The starting design is a helical minibinder of 80 residues, set against a helix and a neighboring strand of an O-methyltransferase from Paenibacillaceae. All structures here are computed, and every verdict on binding is a forecast from the modeled interface, with nothing measured.

Target sequence: MNPIPNPHPMPLSRQLDLVFREIRDELSAVSSGTLFIHIRNNTIGKFGIRHLPIIPKNGKIIPDSSPGLSQRHQDAFRLMVIEALKHRRGWTHGEIQIDFRLKQNVLHASIVFESNYNLANLLHTGKT

Starting binder: SEERAVRRVRPELDPEERRALDRMLDHFAPHLLAQLARREDSIEIFLSLFRVVGGEPDERARRRWRRLRRRLAEALRAAQ

Structure prediction before any mutation:
């Protein structure tokens, strides 16, 4: 069944389901990094995973063979973002960043939420 | 620190609460639990982590996890 175009933004929670489906394999292959999700006008724009720099050891690049994020860890990220967005009212732009690292299969993460306001939009809407 | 707050809370928990905390720590670092516990508006996120590690909670389990979150939040405030 072909996807039906959505002329209006779907709810952010459903958009997040699409995001996490898209990055599932990449998250399963990495043990650290930064997940970022840019939101504009209640729509997810850019999203992805910012990887840590590759640091050569003894002049070689050593592949990271550590296990990546499990589906359990990814479900936790998705739920954290969904719940955090429920409480963001009145803002038009923002970013969510999750800095994560697995250490012995234990997830270490810090979640940052940033709200951005567009002064030009505020001035043009007549709001003072 | 967050690790210190978790260590301070653990001895005060009943056996079921303690087991639940230990299961969470098998998957999630104390800092993450602390970040979620500090926020009253993150209660459902905190409870959702238990679904991730142990399945859908019944009403008794939900009350237990709310108590755990509250105790952890109090310990974090006391440690500041």

The binder's H27, at the end of helix 2, and A29, in the following loop, form backbone hydrogen bonds with L107 on the target strand. Between them, F28 lies against target A76 and L107. From binder helix 3, H31 hydrogen-bonds to target S110, L32 touches M80 and A109, and Q35 reaches I111. Binder helix 4 lays I45, S48, L49 and V52 along the target helix, from E83 to R72.

## Step 1: Positions 35 and 42

Changing Q to D at position 35 and S to G at position 42 is predicted to diminish binding. Q35 touches target I111 and hydrogen-bonds to its backbone, while the loop residue S42 has no lasting contact. The variant cannot be placed reliably. Aspartate is shorter and cannot donate that bond, which may matter, though the glycine could also contribute.

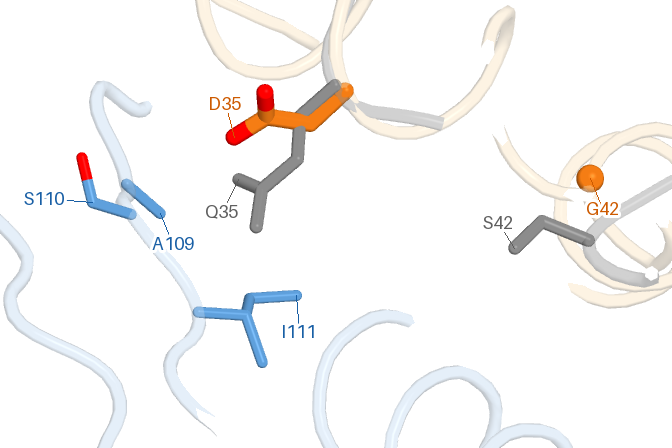
Q to D at position 35 and S to G at position 42, overlaid on the earlier pose near A109, S110 and I111, with old side chains gray, new ones orange and target residues blue. These views use one predicted model apiece and draw its polar contacts as dashes; the text follows the consensus of the predictions, so the two can differ.

## Step 2: Positions 35 and 45

Q to A at position 35, with I to E at position 45, is predicted to be damaging. The docking becomes uncertain. Alanine gives up the side chain that reaches target I111. I45 rests against target M80 and E83, so glutamate there could both lose nonpolar contact and meet a like charge.

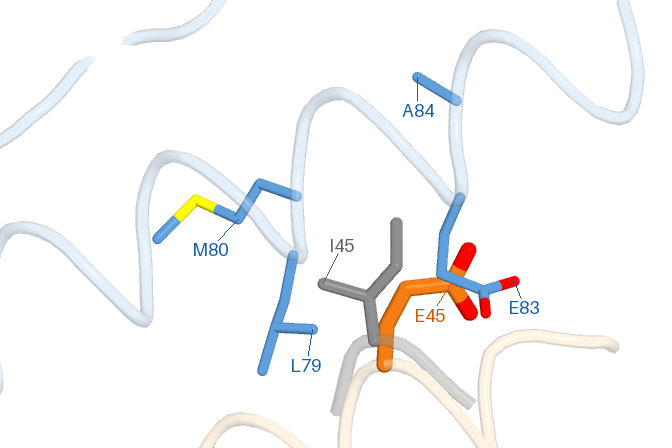
I to E at position 45, overlaid on the earlier pose beside target L79, M80, E83 and A84.

## Step 3: Position 27

On its own, H to W at position 27 is predicted to diminish binding. H27 hydrogen-bonds to target R72 while its backbone pairs with L107. With tryptophan no dependable pose emerges, perhaps because the double ring is too bulky at this junction of helix and strand.

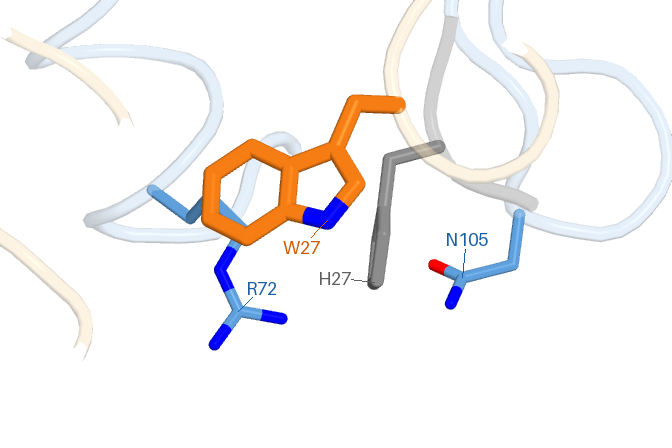
H to W at position 27, overlaid on the earlier pose near target R72 and N105.

## Step 4: Position 35

Q to I at position 35 is predicted to boost binding greatly. The residue leaves target I111 and settles against M80 and E83, and the whole binder shifts. F28 trades target L107 for H73, and H31 gains contact with H108 and a hydrogen bond to the A109 backbone. L32 loses A109, and I45 loses M80.

A nonpolar side chain probably suits the methionine and the carbon stem of the glutamate, though the new seating may supply part of the gain. This variant becomes the current lead.

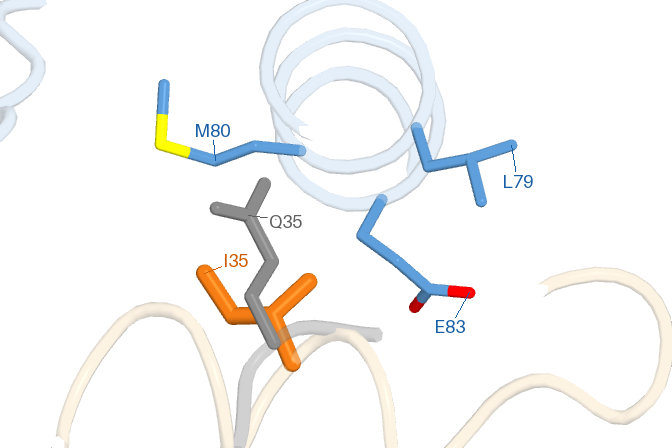
Q to I at position 35 beside target L79, M80 and E83, with the old binder overlaid on the new pose.

## Step 5: Positions 28, 32 and 39

Three mutations, F to Y at position 28, L to F at position 32 and R to P at position 39, are together predicted to be severely damaging. In the current lead, F28 meets target R72, H73 and A76, L32 covers M80 and L107, and R39 forms a salt bridge with E83. The variant has no trustworthy placement. Added bulk, the missing charge or a loop stiffened by proline could each be responsible.

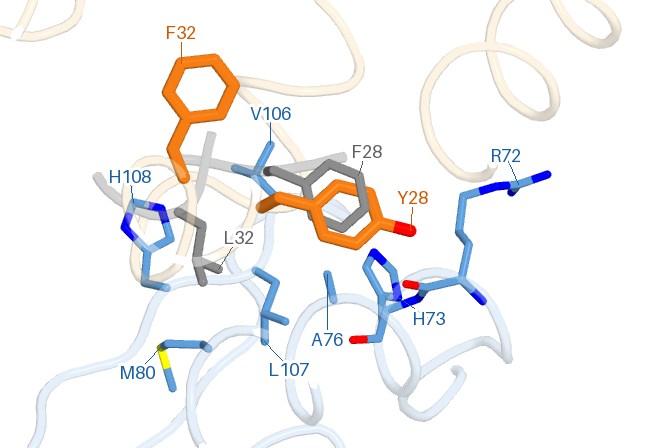
F to Y at position 28 and L to F at position 32, overlaid on the earlier pose near target H73, A76, M80 and L107.

## Step 6: Positions 28, 45 and 52

Combining F to M at position 28, I to L at position 45 and V to L at position 52 is predicted to diminish binding sharply. Methionine replaces the flat ring against target H73 and A76. I45 now lies by target D75 and A76, and V52 grazes R72. All three stay hydrophobic, yet the pose becomes unreliable, suggesting that shape matters too.

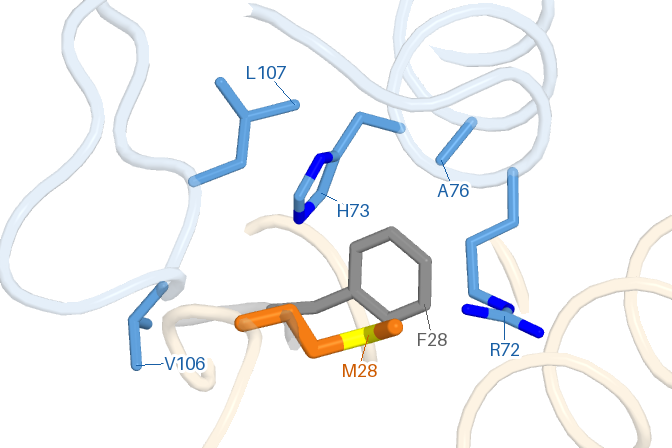
F to M at position 28, overlaid on the earlier pose near target R72, H73, A76 and L107.

## Step 7: Positions 26, 39 and 45

D to N at position 26, R to M at position 39 and I to Q at position 45 are predicted to be highly damaging as a set. D26 only brushes target N105 and V106. The other mutations remove the charge that pairs with E83 and put an amide beside A76. Either might explain why the model finds no settled arrangement.

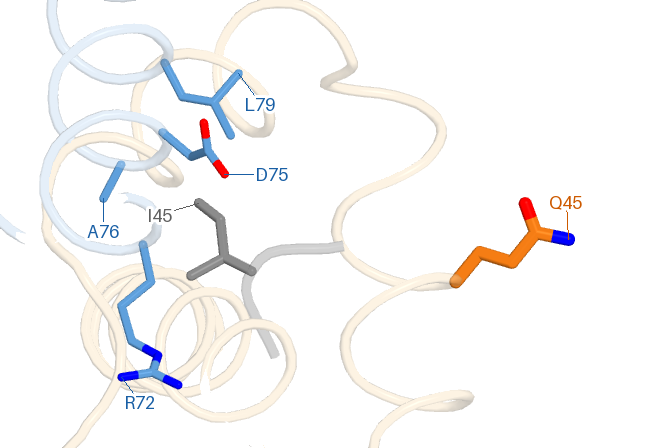
I to Q at position 45, overlaid on the earlier pose near target R72, D75, A76 and L79.

## Step 8: Positions 25, 29 and 31

With L to Q at position 25, A to V at position 29 and H to K at position 31, binding is predicted to diminish greatly. All three face the target strand: L25 skims V106, A29 pairs with the L107 backbone, and H31 bonds to the A109 backbone. A29 and H31 also touch H108. The variant docks ambiguously, possibly because valine crowds the strand or lysine cannot mimic the histidine ring.

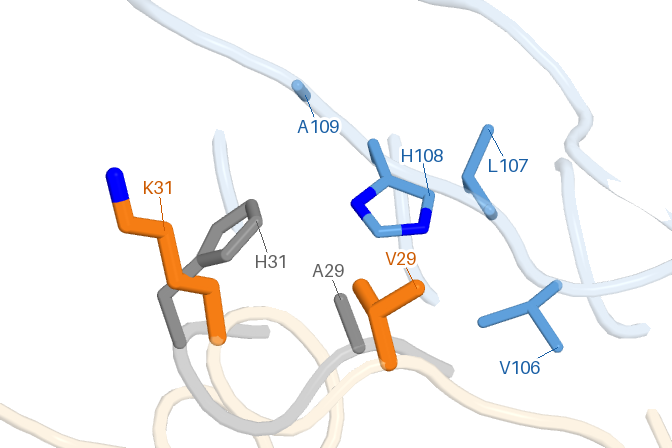
A to V at position 29 and H to K at position 31, overlaid on the earlier pose along target V106 to A109.

## Step 9: Positions 26, 38 and 41

The mutations D to G at position 26, R to V at position 38 and D to S at position 41 are predicted to be strongly damaging. D26 and D41 have only marginal target contacts, but R38 makes a salt bridge with target E83. No convincing pose remains. Losing that bridge is one candidate cause; another is that glycine and valine tend to destabilize helices.

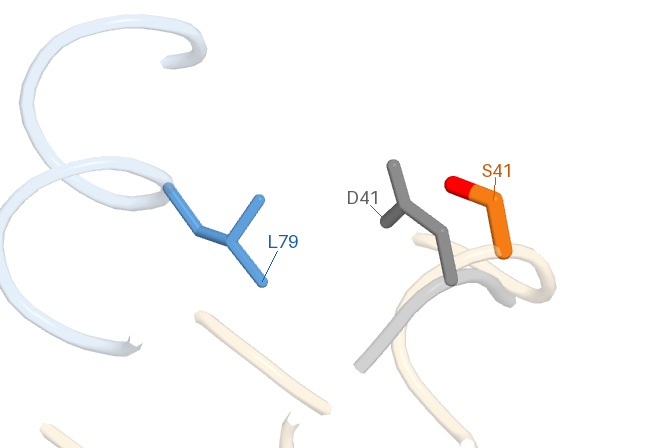
D to S at position 41, overlaid on the earlier pose beside target L79.

## Step 10: Position 32

L to F at position 32, made alone, is predicted to diminish binding substantially. L32 sits between target M80 and L107, and the phenylalanine variant cannot be positioned with confidence. The larger, rigid ring apparently does not suit the neighbors it has in this design.

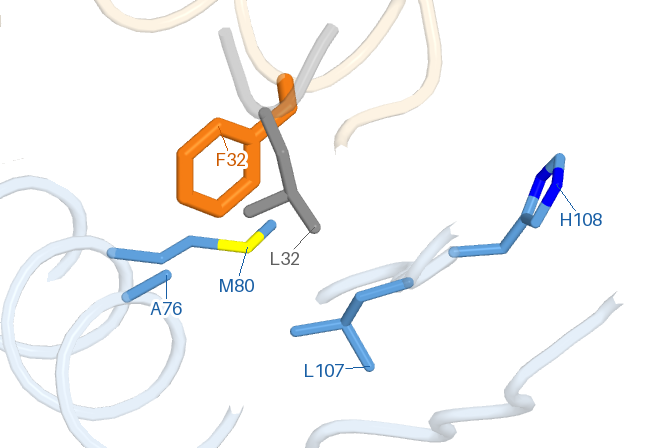
L to F at position 32 among target A76, M80, L107 and H108.

## Step 11: Position 27

H to N at position 27 is predicted to be advantageous. The backbone pairing with target L107 persists, while a backbone hydrogen bond to H73 gives way to a hydrogen bond with N105. The binder's D26 also gains a backbone bond to N105. A compact polar side chain seems to fit this corner well, and N27 joins I35 in the current lead.

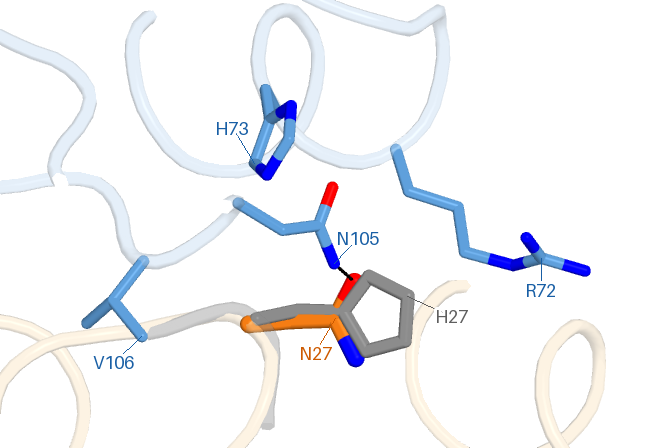
H to N at position 27 near target R72, H73, N105 and V106.

## Step 12: Positions 32 and 35

Pairing L to F at position 32 with I to F at position 35 is predicted to be very damaging. L32 contacts target M80, L107 and H108, and I35 contacts M80 and E83. With both enlarged, the placement is doubtful. The rings, a helical turn apart, may compete for room around M80 in this setting.

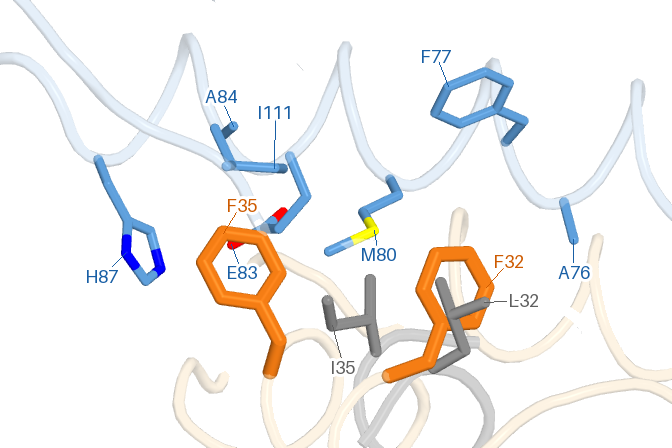
L to F at position 32 and I to F at position 35 near target A76, M80, E83 and I111.

## Step 13: Position 28

By itself, F to Y at position 28 is predicted to diminish binding markedly. Tyrosine keeps the contacts with target R72, H73 and A76 and even adds a hydrogen bond to the R72 backbone, so the contacts do not explain the loss. Partly burying a hydroxyl may cost more than the bond returns.

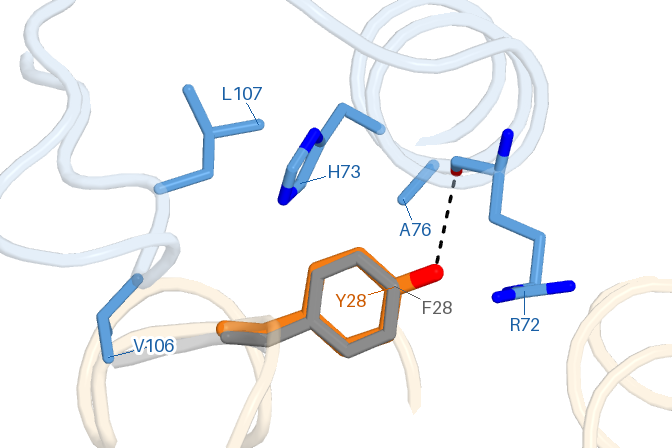
F to Y at position 28 near target R72, H73, A76 and L107.

## Step 14: Positions 32 and 36

L to F at position 32, together with L to F at position 36, is predicted to boost binding. F32 retains target M80, L107 and H108 and adds A76 and A109, spanning helix and strand. F36 keeps A76 but releases L79, which the binder's I35 picks up. N27 gains a backbone hydrogen bond to target H73.

Earlier variants with F32 all fared badly, so F36 may help accommodate it, but neither mutation is tested alone in this background. Both enter the current lead.

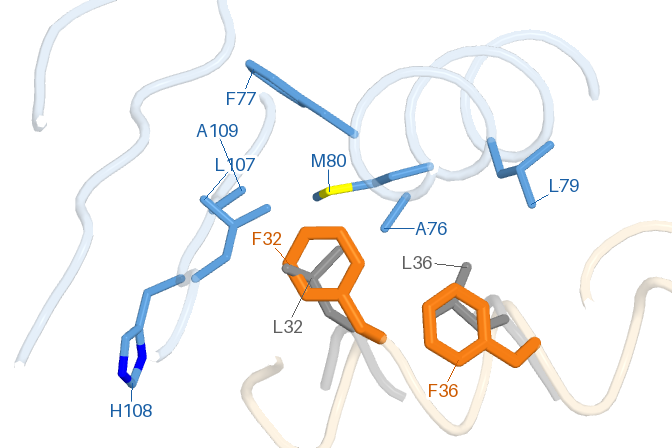
L to F at positions 32 and 36 near target A76, L79, M80, L107 and A109.

## Step 15: Positions 35, 47 and 48

I to F at position 35, L to G at position 47 and S to K at position 48 are jointly predicted to be advantageous. F35 keeps target M80 and E83, leaves L79 and extends to A84 and I111. K48 gives up serine's hydrogen bonds to R72 and lies against L79, as F36 now does. Position 47 stays clear of the target. N27 loses its bonds to target H73 and N105 but touches R72, while F28 moves from R72 to L107.

Broader nonpolar coverage plausibly outweighs the lost bonds, although no single mutation can take the credit. All three pass into the current lead.

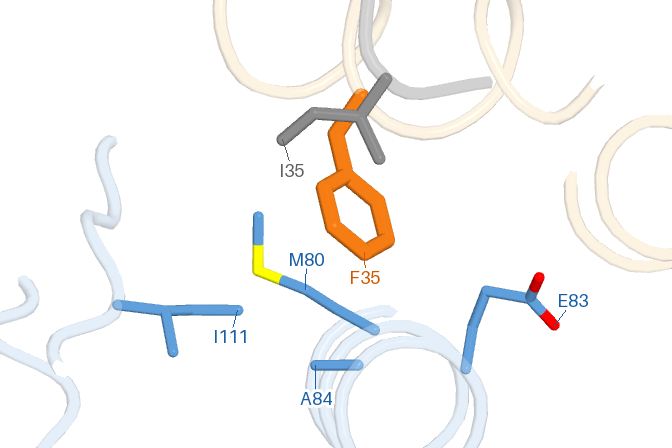
I to F at position 35 near target M80, E83, A84 and I111, with the old binder overlaid on the new pose.

## Step 16: Position 36

F to W at position 36 is predicted to be severely damaging. F36 rests on target L79 and M80, and with tryptophan the model cannot settle on a pose. Next to the binder's F32 and F35, there is probably too little space for a double ring.

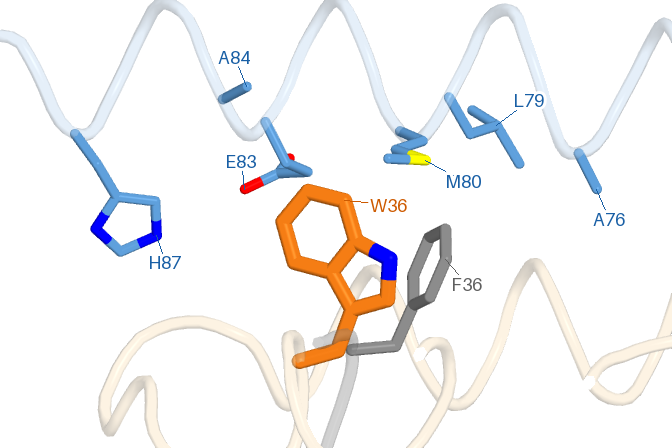
F to W at position 36 near target A76, L79, M80 and E83.

## Step 17: Positions 27, 52 and 54

A large drop in binding is predicted for N to H at position 27, V to F at position 52 and G to D at position 54. All three border target R72: N27 touches it, V52 makes a backbone hydrogen bond to it and also meets D75, and G54 just reaches it. The docking turns uncertain, perhaps because larger side chains crowd the arginine.

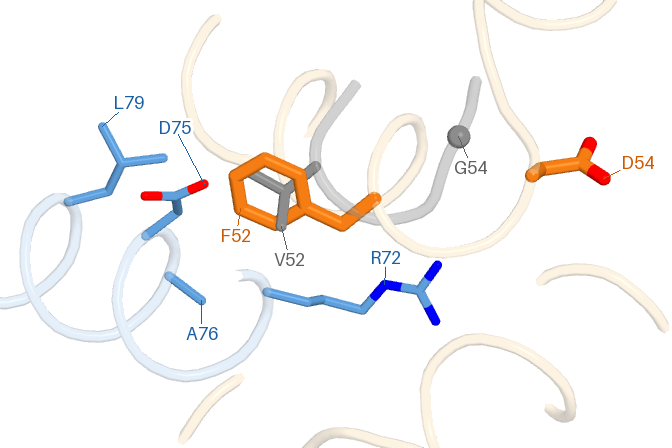
V to F at position 52 and G to D at position 54 near target R72, D75, A76 and L79.

## Step 18: Positions 27, 45 and 49

Taken together, N to W at position 27, I to K at position 45 and L to F at position 49 are predicted to diminish binding greatly. They add bulk beside target R72, charge beside L79 and E83, and a ring where L49 meets A76. No reliable pose results. Tryptophan was already unfavorable in step 3, but the others may share the blame.

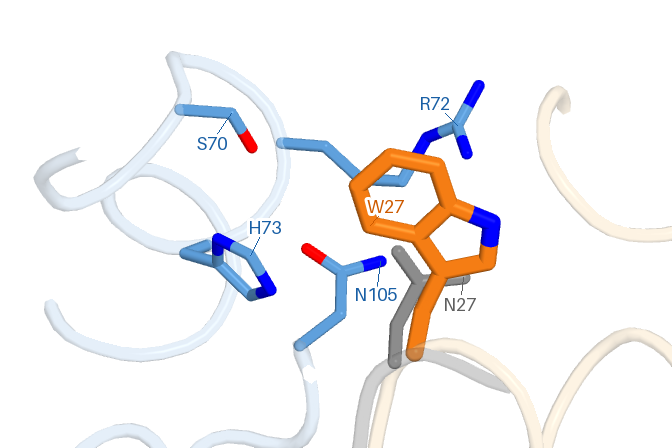
N to W at position 27 near target S70, R72, H73 and N105.

## Step 19: Position 27

N to L at position 27 is predicted to be highly damaging. Leucine keeps the contact with target R72 and the backbone pairing with L107, and adds H73. The binder's F28 loses H73, and R39 moves from target E83 to H87. These modest changes do not readily explain so large a loss, though leucine's similar size suggests that polarity matters here.

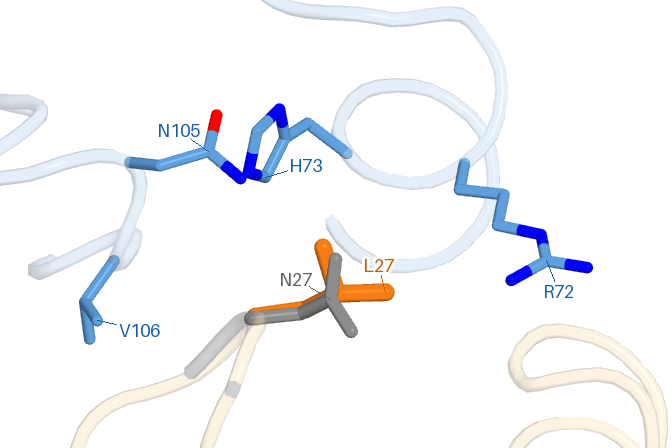
N to L at position 27 near target R72, H73, N105 and V106.

## The resulting design

The best design is the one from step 15, carrying N27, F32, F35, F36, G47 and K48. Its interface is modeled with confidence, and it is predicted to bind far better than the start.

Final binder: SEERAVRRVRPELDPEERRALDRMLDNFAPHFLAFFARREDSIEIFGKLFRVVGGEPDERARRRWRRLRRRLAEALRAAQ

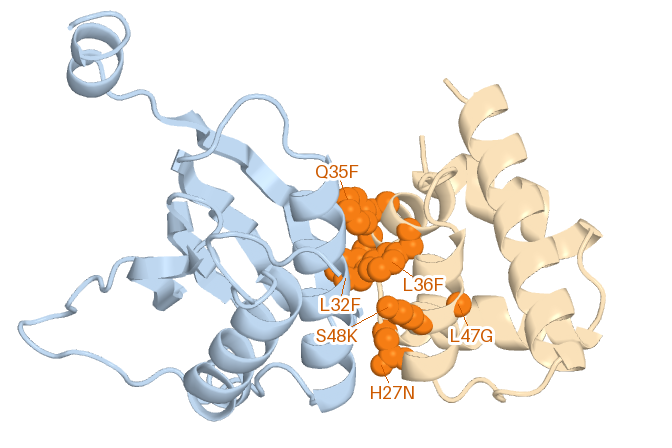
The final complex, with the target pale blue, the binder pale orange and side chains that differ from the start as orange spheres.

## What this target wants

The predictions favor a binder that pairs with the target strand and covers the nonpolar surface between strand and helix. Binder positions 27 and 29 supply backbone hydrogen bonds to target L107, and H31 bonds to the A109 backbone. At position 27 they prefer small, polar asparagine over histidine, leucine or tryptophan. Position 28, against target H73, A76 and L107, does better with phenylalanine than tyrosine.

Around target M80, the predictions favor a hydrophobic residue at binder position 35 and, ultimately, phenylalanines at 32, 35 and 36. These rings depend on context: F32 appears in improved designs only alongside F36, and F35 only with both of those plus G47 and K48. Tryptophan at 36 is best avoided.

Along the target helix, the favored design keeps I45, L49 and V52, with K48 against target L79 and R39 and S42 at target E83. Evidence for these is weaker, since none is mutated alone. Overall, the predictions reward closely fitted nonpolar side chains in the center and a compact polar one at position 27, and they discourage added bulk or a ring hydroxyl near target R72.